# Design review: a minibinder against HisH

The binder covers a surface of strands and loops on HisH, a subunit of bacterial imidazole glycerol phosphate synthase. The strands present aromatic and aliphatic side chains, while the loops add glycines, serines and lysines.

Target sequence: MIGIIDYGAGNLRSVKKAIDFLNIDNVIIQSQADFTEHIEKIILPGVGSFGAAVETMKAKKLYDPVAEWLAADQPFLGICLGMQMLFGDSEESPGVKGFDVFHGNIPQFTQGKVPQIGWNQVQHTRFTPLFEGIADNAFFYFLHGYYVNPESPEVAIAATDYGITYTSAVQKGRIYGVQFHPEKSSDVGIQLLRNWVTLC

Starting binder, 78 residues: NQKVKDLVKDFLEDIKNMPKKILLDGLDGVTEDSTIDDLIDKAIEMFIDGYKEYTKYSDDGLEKYSREELKELFKEYR

Here is the predicted structure of the unmutated complex.
Amino acid sequence: MIGIIDYGAGNLRSVKKAIDFLNIDNVIIQSQADFTEHIEKIILPGVGSFGAAVETMKAKKLYDPVAEWLAADQPFLGICLGMQMLFGDSEESPGVKGFDVFHGNIPQFTQGKVPQIGWNQVQHTRFTPLFEGIADNAFFYFLHGYYVNPESPEVAIAATDYGITYTSAVQKGRIYGVQFHPEKSSDVGIQLLRNWVTLC
Amino acid sequence: NQKVKDLVKDFLEDIKNMPKKILLDGLDGVTEDSTIDDLIDKAIEMFIDGYKEYTKYSDDGLEKYSREELKELFKEYR
Repeated sequence: MIGIIDYGAGNLRSVKKAIDFLNIDNVIIQSQADFTEHIEKIILPGVGSFGAAVETMKAKKLYDPVAEWLAADQPFLGICLGMQMLFGDSEESPGVKGFDVFHGNIPQFTQGKVPQIGWNQVQHTRFTPLFEGIADNAFFYFLHGYYVNPESPEVAIAATDYGITYTSAVQKGRIYGVQFHPEKSSDVGIQLLRNWVTLC
Repeated sequence: NQKVKDLVKDFLEDIKNMPKKILLDGLDGVTEDSTIDDLIDKAIEMFIDGYKEYTKYSDDGLEKYSREELKELFKEYR
């Protein structure tokens, strides 16, 4: 069963609709008690401010259970801000700590218009089951002003050009993050979610 | 403001230069019978949804616009 973390993210409904469309059993996780033995994989959605999201997760007592899940290398997908929270901190919210699964920084775009809104290509930079059956340089929907810059290049599984080339997806063990929105990317997005559920 | 006008112009240029197949694969509620104008209209709706969602939570200096105001900007550059 897939758990979808509900700290109030704006894309929660879109993520749930995408998983429901796949006919995959899923539940909304709103508290620590919702982390039952039936939860096999979790999705952390997110749009908006890094600091506000981290503070809200702490206020709802969701931060520690998610941190424990990540520390155990259990299957995880972070979408957009949910991926960024896998890093230790963000230039968007100085002094606010993320989960620190990945090391690096999260700067704002300076070479393109902010935010990046719309379809852009996702270049596969390393083999991953996440991209099974997805064409290299396929278009996904992006909506963000900050981007992850991993310290270790081996965690990057995808890159995207937007004035600069930046990391658009990461993987470490069973923990995945994507900067784009598969829940808003129609057929290719649905395929990526299916791959994550069935192959990751 | 000029930031949102630039975003609108760049988005329109990007989708006008996209192959129809890419738009069909990336948009909901469209079919192979959809005209290119229908696909552009759907893509504009998706931009507007995204812009409004982003500006709801972001404090990076973008102004909040209504759907009608964003549609008028798109008409200006279309």

At the start, binder helix 1 lies against the target from K113 to W119. Helix 2 and its flanking loops meet target W119, F139 and S186, and helix 3 runs from target W119 past Y141 and L143 to V47 and G48. All structures and binding effects described here come from computed models, not measurements. Each step makes one replacement in the best design so far.

## Step 1: G50L

Binder G50, in helix 3, only grazes target Y141 and L143. Once G50L is made, the predicted interaction is undermined, so glycine stays.

Leucine rests against target Y141, L143 and K184, but the backbone of binder M46 loses its hydrogen bond to Y141, and binder Y51 leaves target I117. The added bulk may disturb how the helix sits.

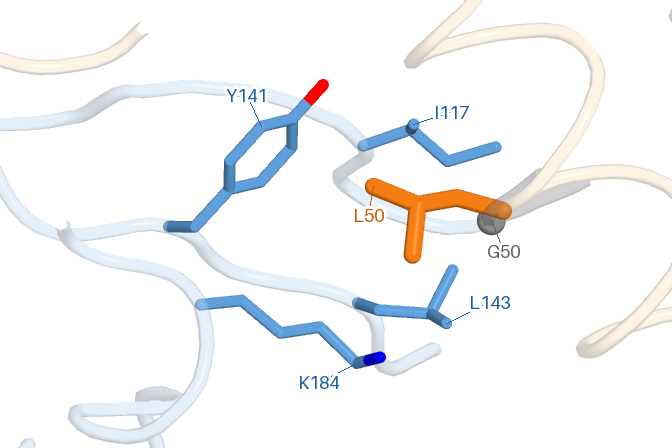
G50L, with the old side chain in gray, the new one in orange, and target I117, Y141, L143 and K184 in blue. The close-ups each come from a single predicted structure, whose polar contacts are dashed; the text goes by what most predictions agree on, which may be fewer bonds.

## Step 2: E53L

Binder E53, in helix 3, lies against target V47 and forms a salt bridge with target K184. E53L is assessed as a probable gain in predicted binding and is carried forward.

Leucine gives up the salt bridge and contacts target G10, V47 and L143. Binder Y57 shifts from target G48 to G10 and gains a backbone hydrogen bond with target S49, while binder D59 nears the like-charged target E92. Nonpolar packing appears to be worth more here than the charge pair.

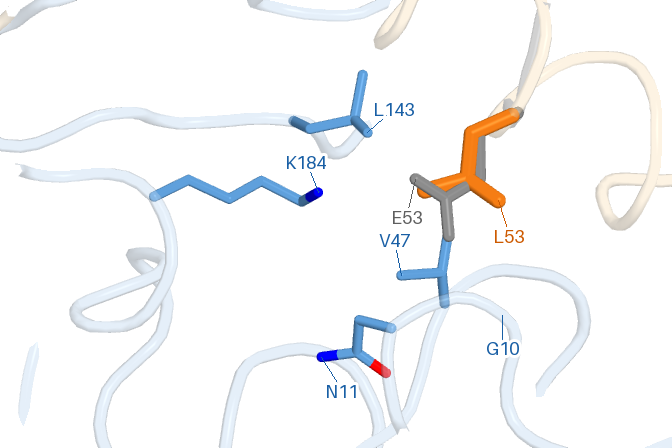
E53L beside target G10, V47, L143 and K184.

## Step 3: D60Y

Binder D60, in a loop, has only slight contact with target Q108 and V114. The predicted outcome of D60Y is a large loss of binding, and it is dropped.

Tyrosine lies against target E92 and Y146. Binder F11 loses target G118, and binder D59 moves away from E92. These changes do not readily explain so large a loss.

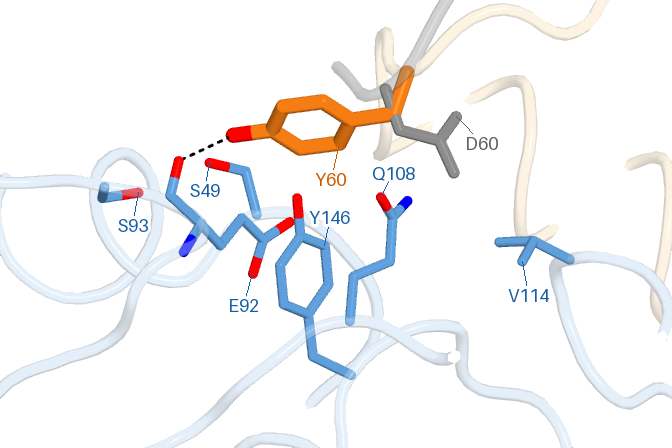
D60Y with target E92, Q108, V114 and Y146.

## Step 4: L53N

Binder L53 sits against target G10, V47 and L143. Under L53N, computed affinity goes down sharply, so leucine stays.

Asparagine only brushes target G10 and V47. Binder Y57 returns to target G48, losing G10 and the bond to S49. New contacts from binder M46 to target K184 and binder Y54 to target G145 do not compensate. With both glutamate and asparagine behind leucine, the advantage probably lies in hydrophobic packing more than in removing a charge.

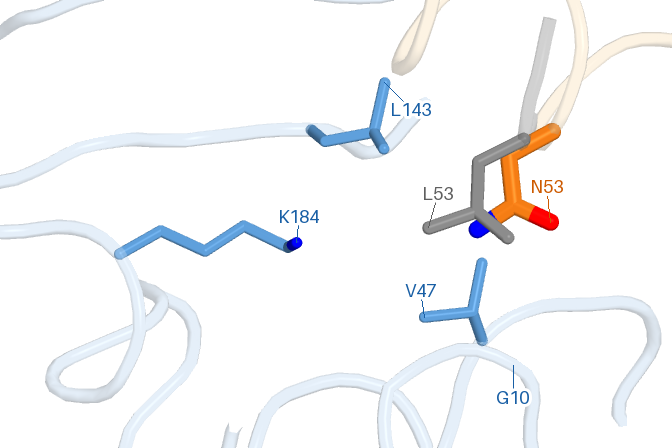
L53N among target G10, V47, L143 and K184.

## Step 5: Y54E

Binder Y54, in helix 3, nestles against target P115, L143 and H144. If Y54E is introduced, binding is expected to weaken greatly, and the replacement is set aside.

The binder cannot be placed reliably, so the glutamate's contacts are unknown. Exchanging an aromatic ring for a charge plausibly removes an anchor.

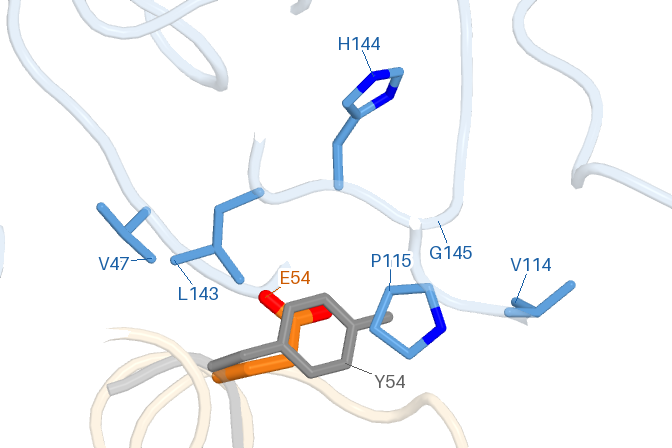
Y54E with target P115, L143 and H144.

## Step 6: Y54R

Arginine now replaces the same binder tyrosine, which contacts target P115, L143 and H144. The calculations indicate that Y54R strongly disfavors complex formation, so tyrosine remains.

The binder adopts a different pose, with arginine against target W119 and F139 and hydrogen-bonded to the backbone of target S185. Neither charge substitutes for tyrosine, which suggests that its ring helps hold the original arrangement.

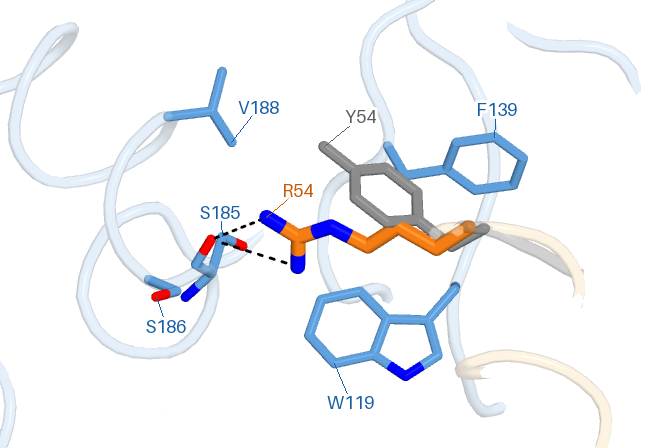
Y54R near target W119, F139 and S185, with the old binder laid onto the new pose.

## Step 7: D10G

Binder D10, in helix 1, lies against target K113 and forms a salt bridge with it. Once D10G is made, the modelled interaction is strengthened, and the replacement joins E53L.

Glycine hardly reaches K113, and no new contact appears, so the contacts do not explain the gain. The salt bridge may contribute little, as is common for charge pairs exposed to water.

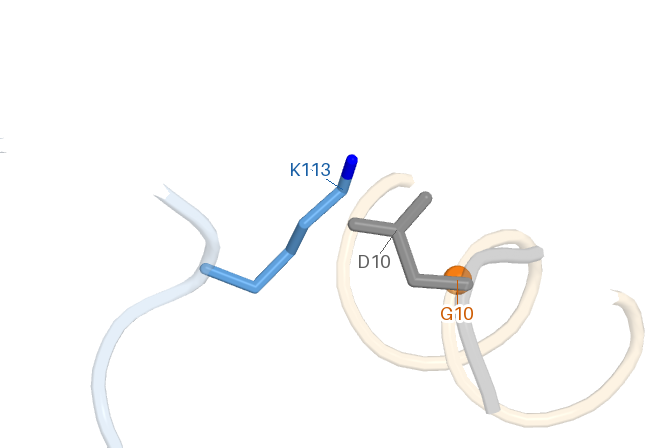
D10G opposite target K113.

## Step 8: G50S

Binder G50, still only skimming target Y141 and L143, becomes serine. G50S is predicted to give a probably better binder and is kept alongside D10G/E53L.

Serine fits against both residues and hydrogen-bonds to Y141. Binder Y51 loses target I117, as it does with leucine, but the bond from binder M46 to Y141 survives. The site seems to have room for a small polar side chain, though not for a bulky one.

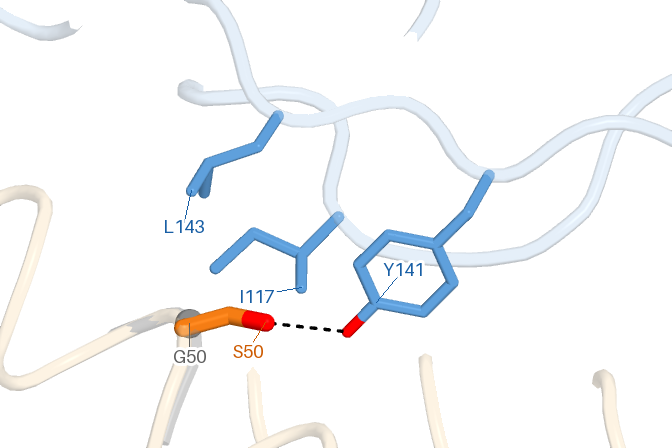
G50S beside target I117, Y141 and L143.

## Step 9: S58A

Binder S58, in a loop, lightly touches target G48, S49 and E92. The predicted outcome of S58A is no real change in binding, so the best design so far keeps serine.

Alanine stays in marginal contact with G48 and S49, and binder M18 loses target F139. The serine hydroxyl apparently adds little.

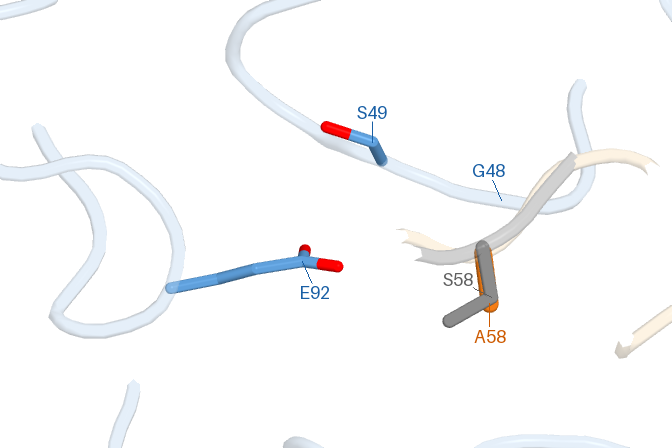
S58A near target G48, S49 and E92.

## Step 10: L27Q

Binder L27, in the loop after helix 2, leans on target W119. Under L27Q, predicted affinity goes down, and leucine is retained.

Glutamine leaves W119 and only grazes target S186, which loses its hydrogen bond from binder D28. Binder L23 comes into contact with W119 without making up the difference. Leucine against the tryptophan ring likely steadies this loop.

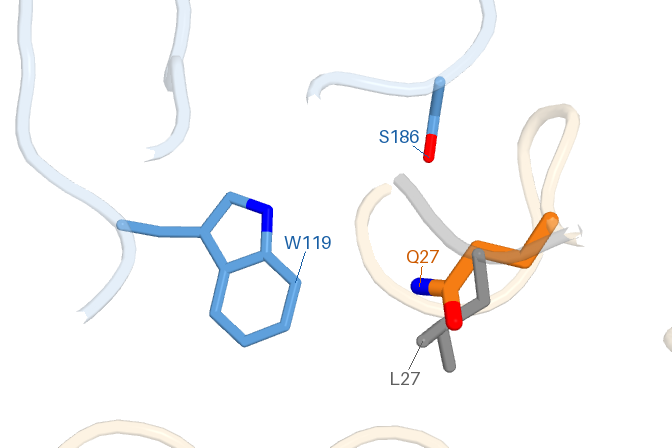
L27Q with target W119 and S186, the old binder superimposed on the new pose.

## Step 11: D6S

Binder D6, in helix 1, now makes only faint contact with target K113. If D6S is introduced, binding is expected to stay about the same, and it is not adopted.

Serine brushes target G112 and K113, while binder M18 loses target F139. The position seems peripheral.

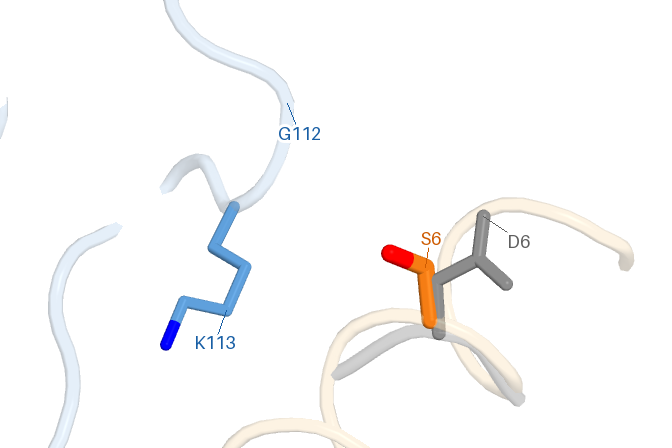
D6S beside target G112 and K113.

## Step 12: D6E

Binder D6, at the fringe of target K113, is lengthened to glutamate. The calculations indicate that D6E is neutral toward complex formation, so aspartate stays.

Glutamate finds no lasting partner on the target, and binder M18 again loses target F139. Together with D6S, this suggests that neither charge nor reach matters much here.

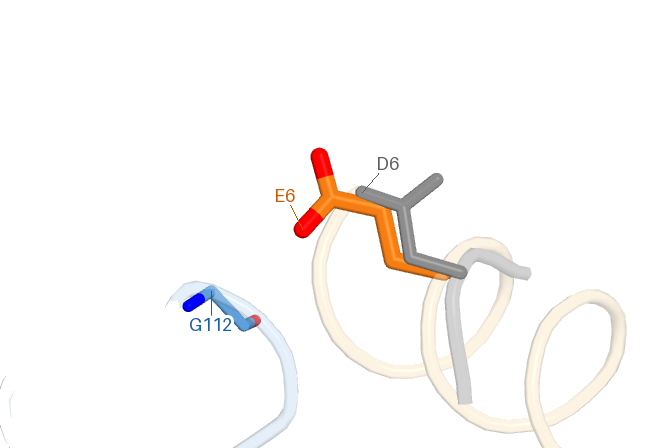
D6E with target G112.

## Step 13: M18K

Binder M18, in the loop after helix 1, rests on target W119 and F139. Once M18K is made, the predicted interaction is preserved at about the same level, and methionine is kept.

Lysine contacts both rings, probably through the hydrocarbon part of its side chain. Binder F11 loses target G118, and the backbone of binder D25 loses its hydrogen bond to target S186, at no evident net cost.

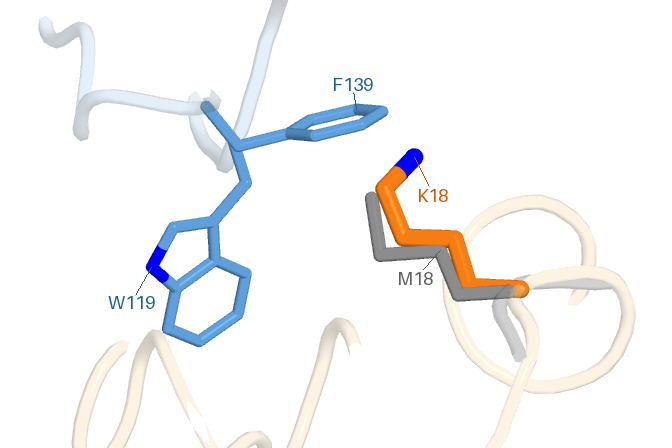
M18K next to target W119 and F139.

## Step 14: I22V

Binder I22, in helix 2, contacts target F139. I22V is modelled as a probably neutral change and is not carried forward.

Valine maintains the contact, so isoleucine's extra carbon appears dispensable.

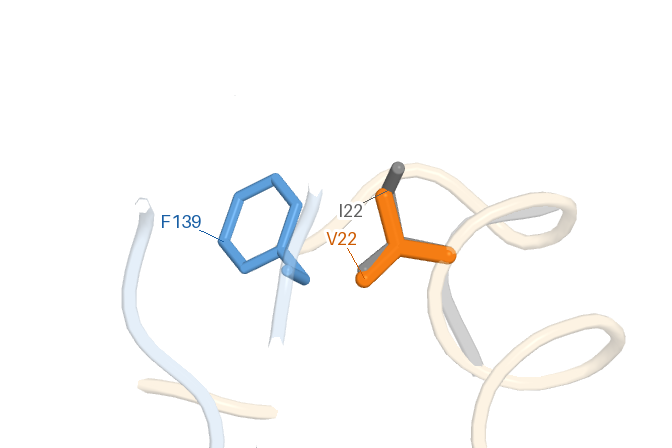
I22V beside target F139.

## Step 15: M18N

Binder M18, which spans target W119 and F139, becomes the shorter, polar asparagine. The computed outcome of M18N is essentially unchanged binding, and methionine stays.

Asparagine retains only F139. Binder K21 gains F139, and binder I22 moves from F139 to W119. Binder I15 loses W119, and binder D25 loses its backbone bond to target S186. Neighboring residues seem able to share coverage of these rings, which would fit the tolerance of lysine too.

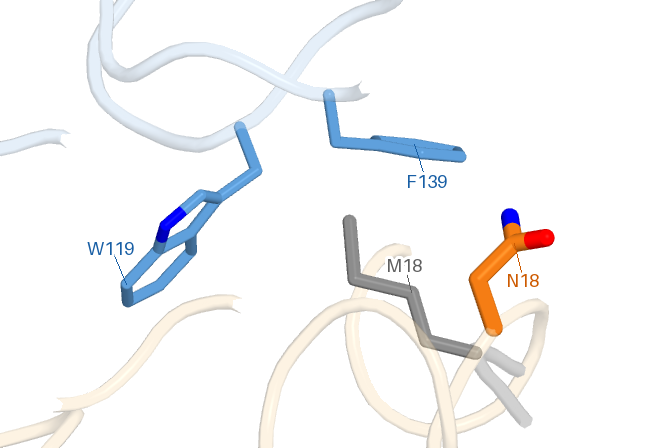
M18N with target W119 and F139.

## Step 16: S58E

Binder S58, loosely adjoining target G48, S49 and E92, becomes glutamate. Under S58E, predicted affinity holds steady, so serine remains.

Glutamate settles against G48 but sits near the negative E92, and binder D25 loses its backbone bond to target S186. These effects may cancel, or, as alanine also suggests, the position may matter little.

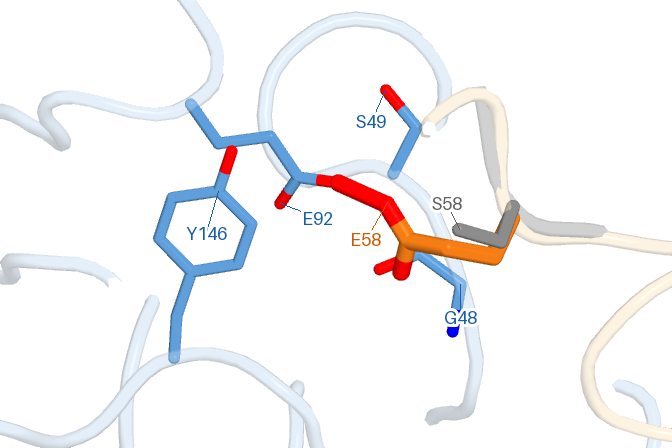
S58E among target G48, S49, E92 and Y146.

## The resulting design: D10G/G50S/E53L

The best design overall carries D10G/G50S/E53L. It is predicted to bind far better than the start, and its interface is modelled with confidence.

Final sequence: NQKVKDLVKGFLEDIKNMPKKILLDGLDGVTEDSTIDDLIDKAIEMFIDSYKLYTKYSDDGLEKYSREELKELFKEYR

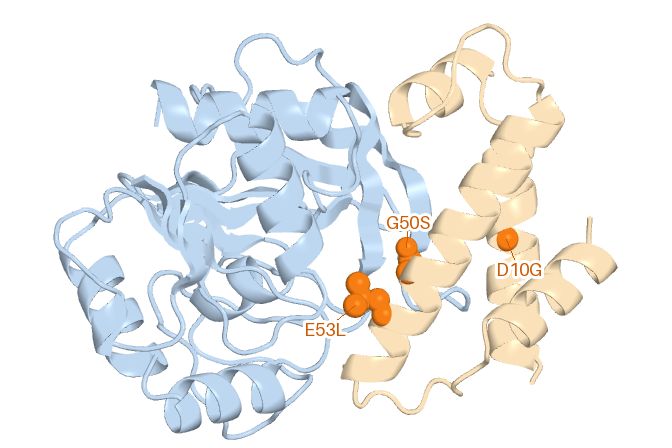
The whole final complex, with the target in pale blue, the binder in pale orange and the D10G/G50S/E53L replacements as orange spheres.

## What HisH wants from a binder

Along binder helix 3, the predictions favor a hydrophobic leucine at 53 against target G10 and V47, and an aromatic tyrosine at 54 against target P115, L143 and H144. At 50 they favor a small side chain that can hydrogen-bond to target Y141. Elsewhere, they prefer leucine at binder 27 against target W119 and, for unclear reasons, glycine over aspartate at binder 10. Neither starting salt bridge appears necessary.

Binder F11, I15, A43 and M46 also cover target W119 in the model, although their contributions are untested. Binder positions 6, 18, 22 and 58 tolerate the replacements tried, with no predicted gain.

The predictions argue against a bulky leucine at binder 50, glutamate or asparagine at 53, a charge of either sign at 54, glutamine at 27 and tyrosine at 60.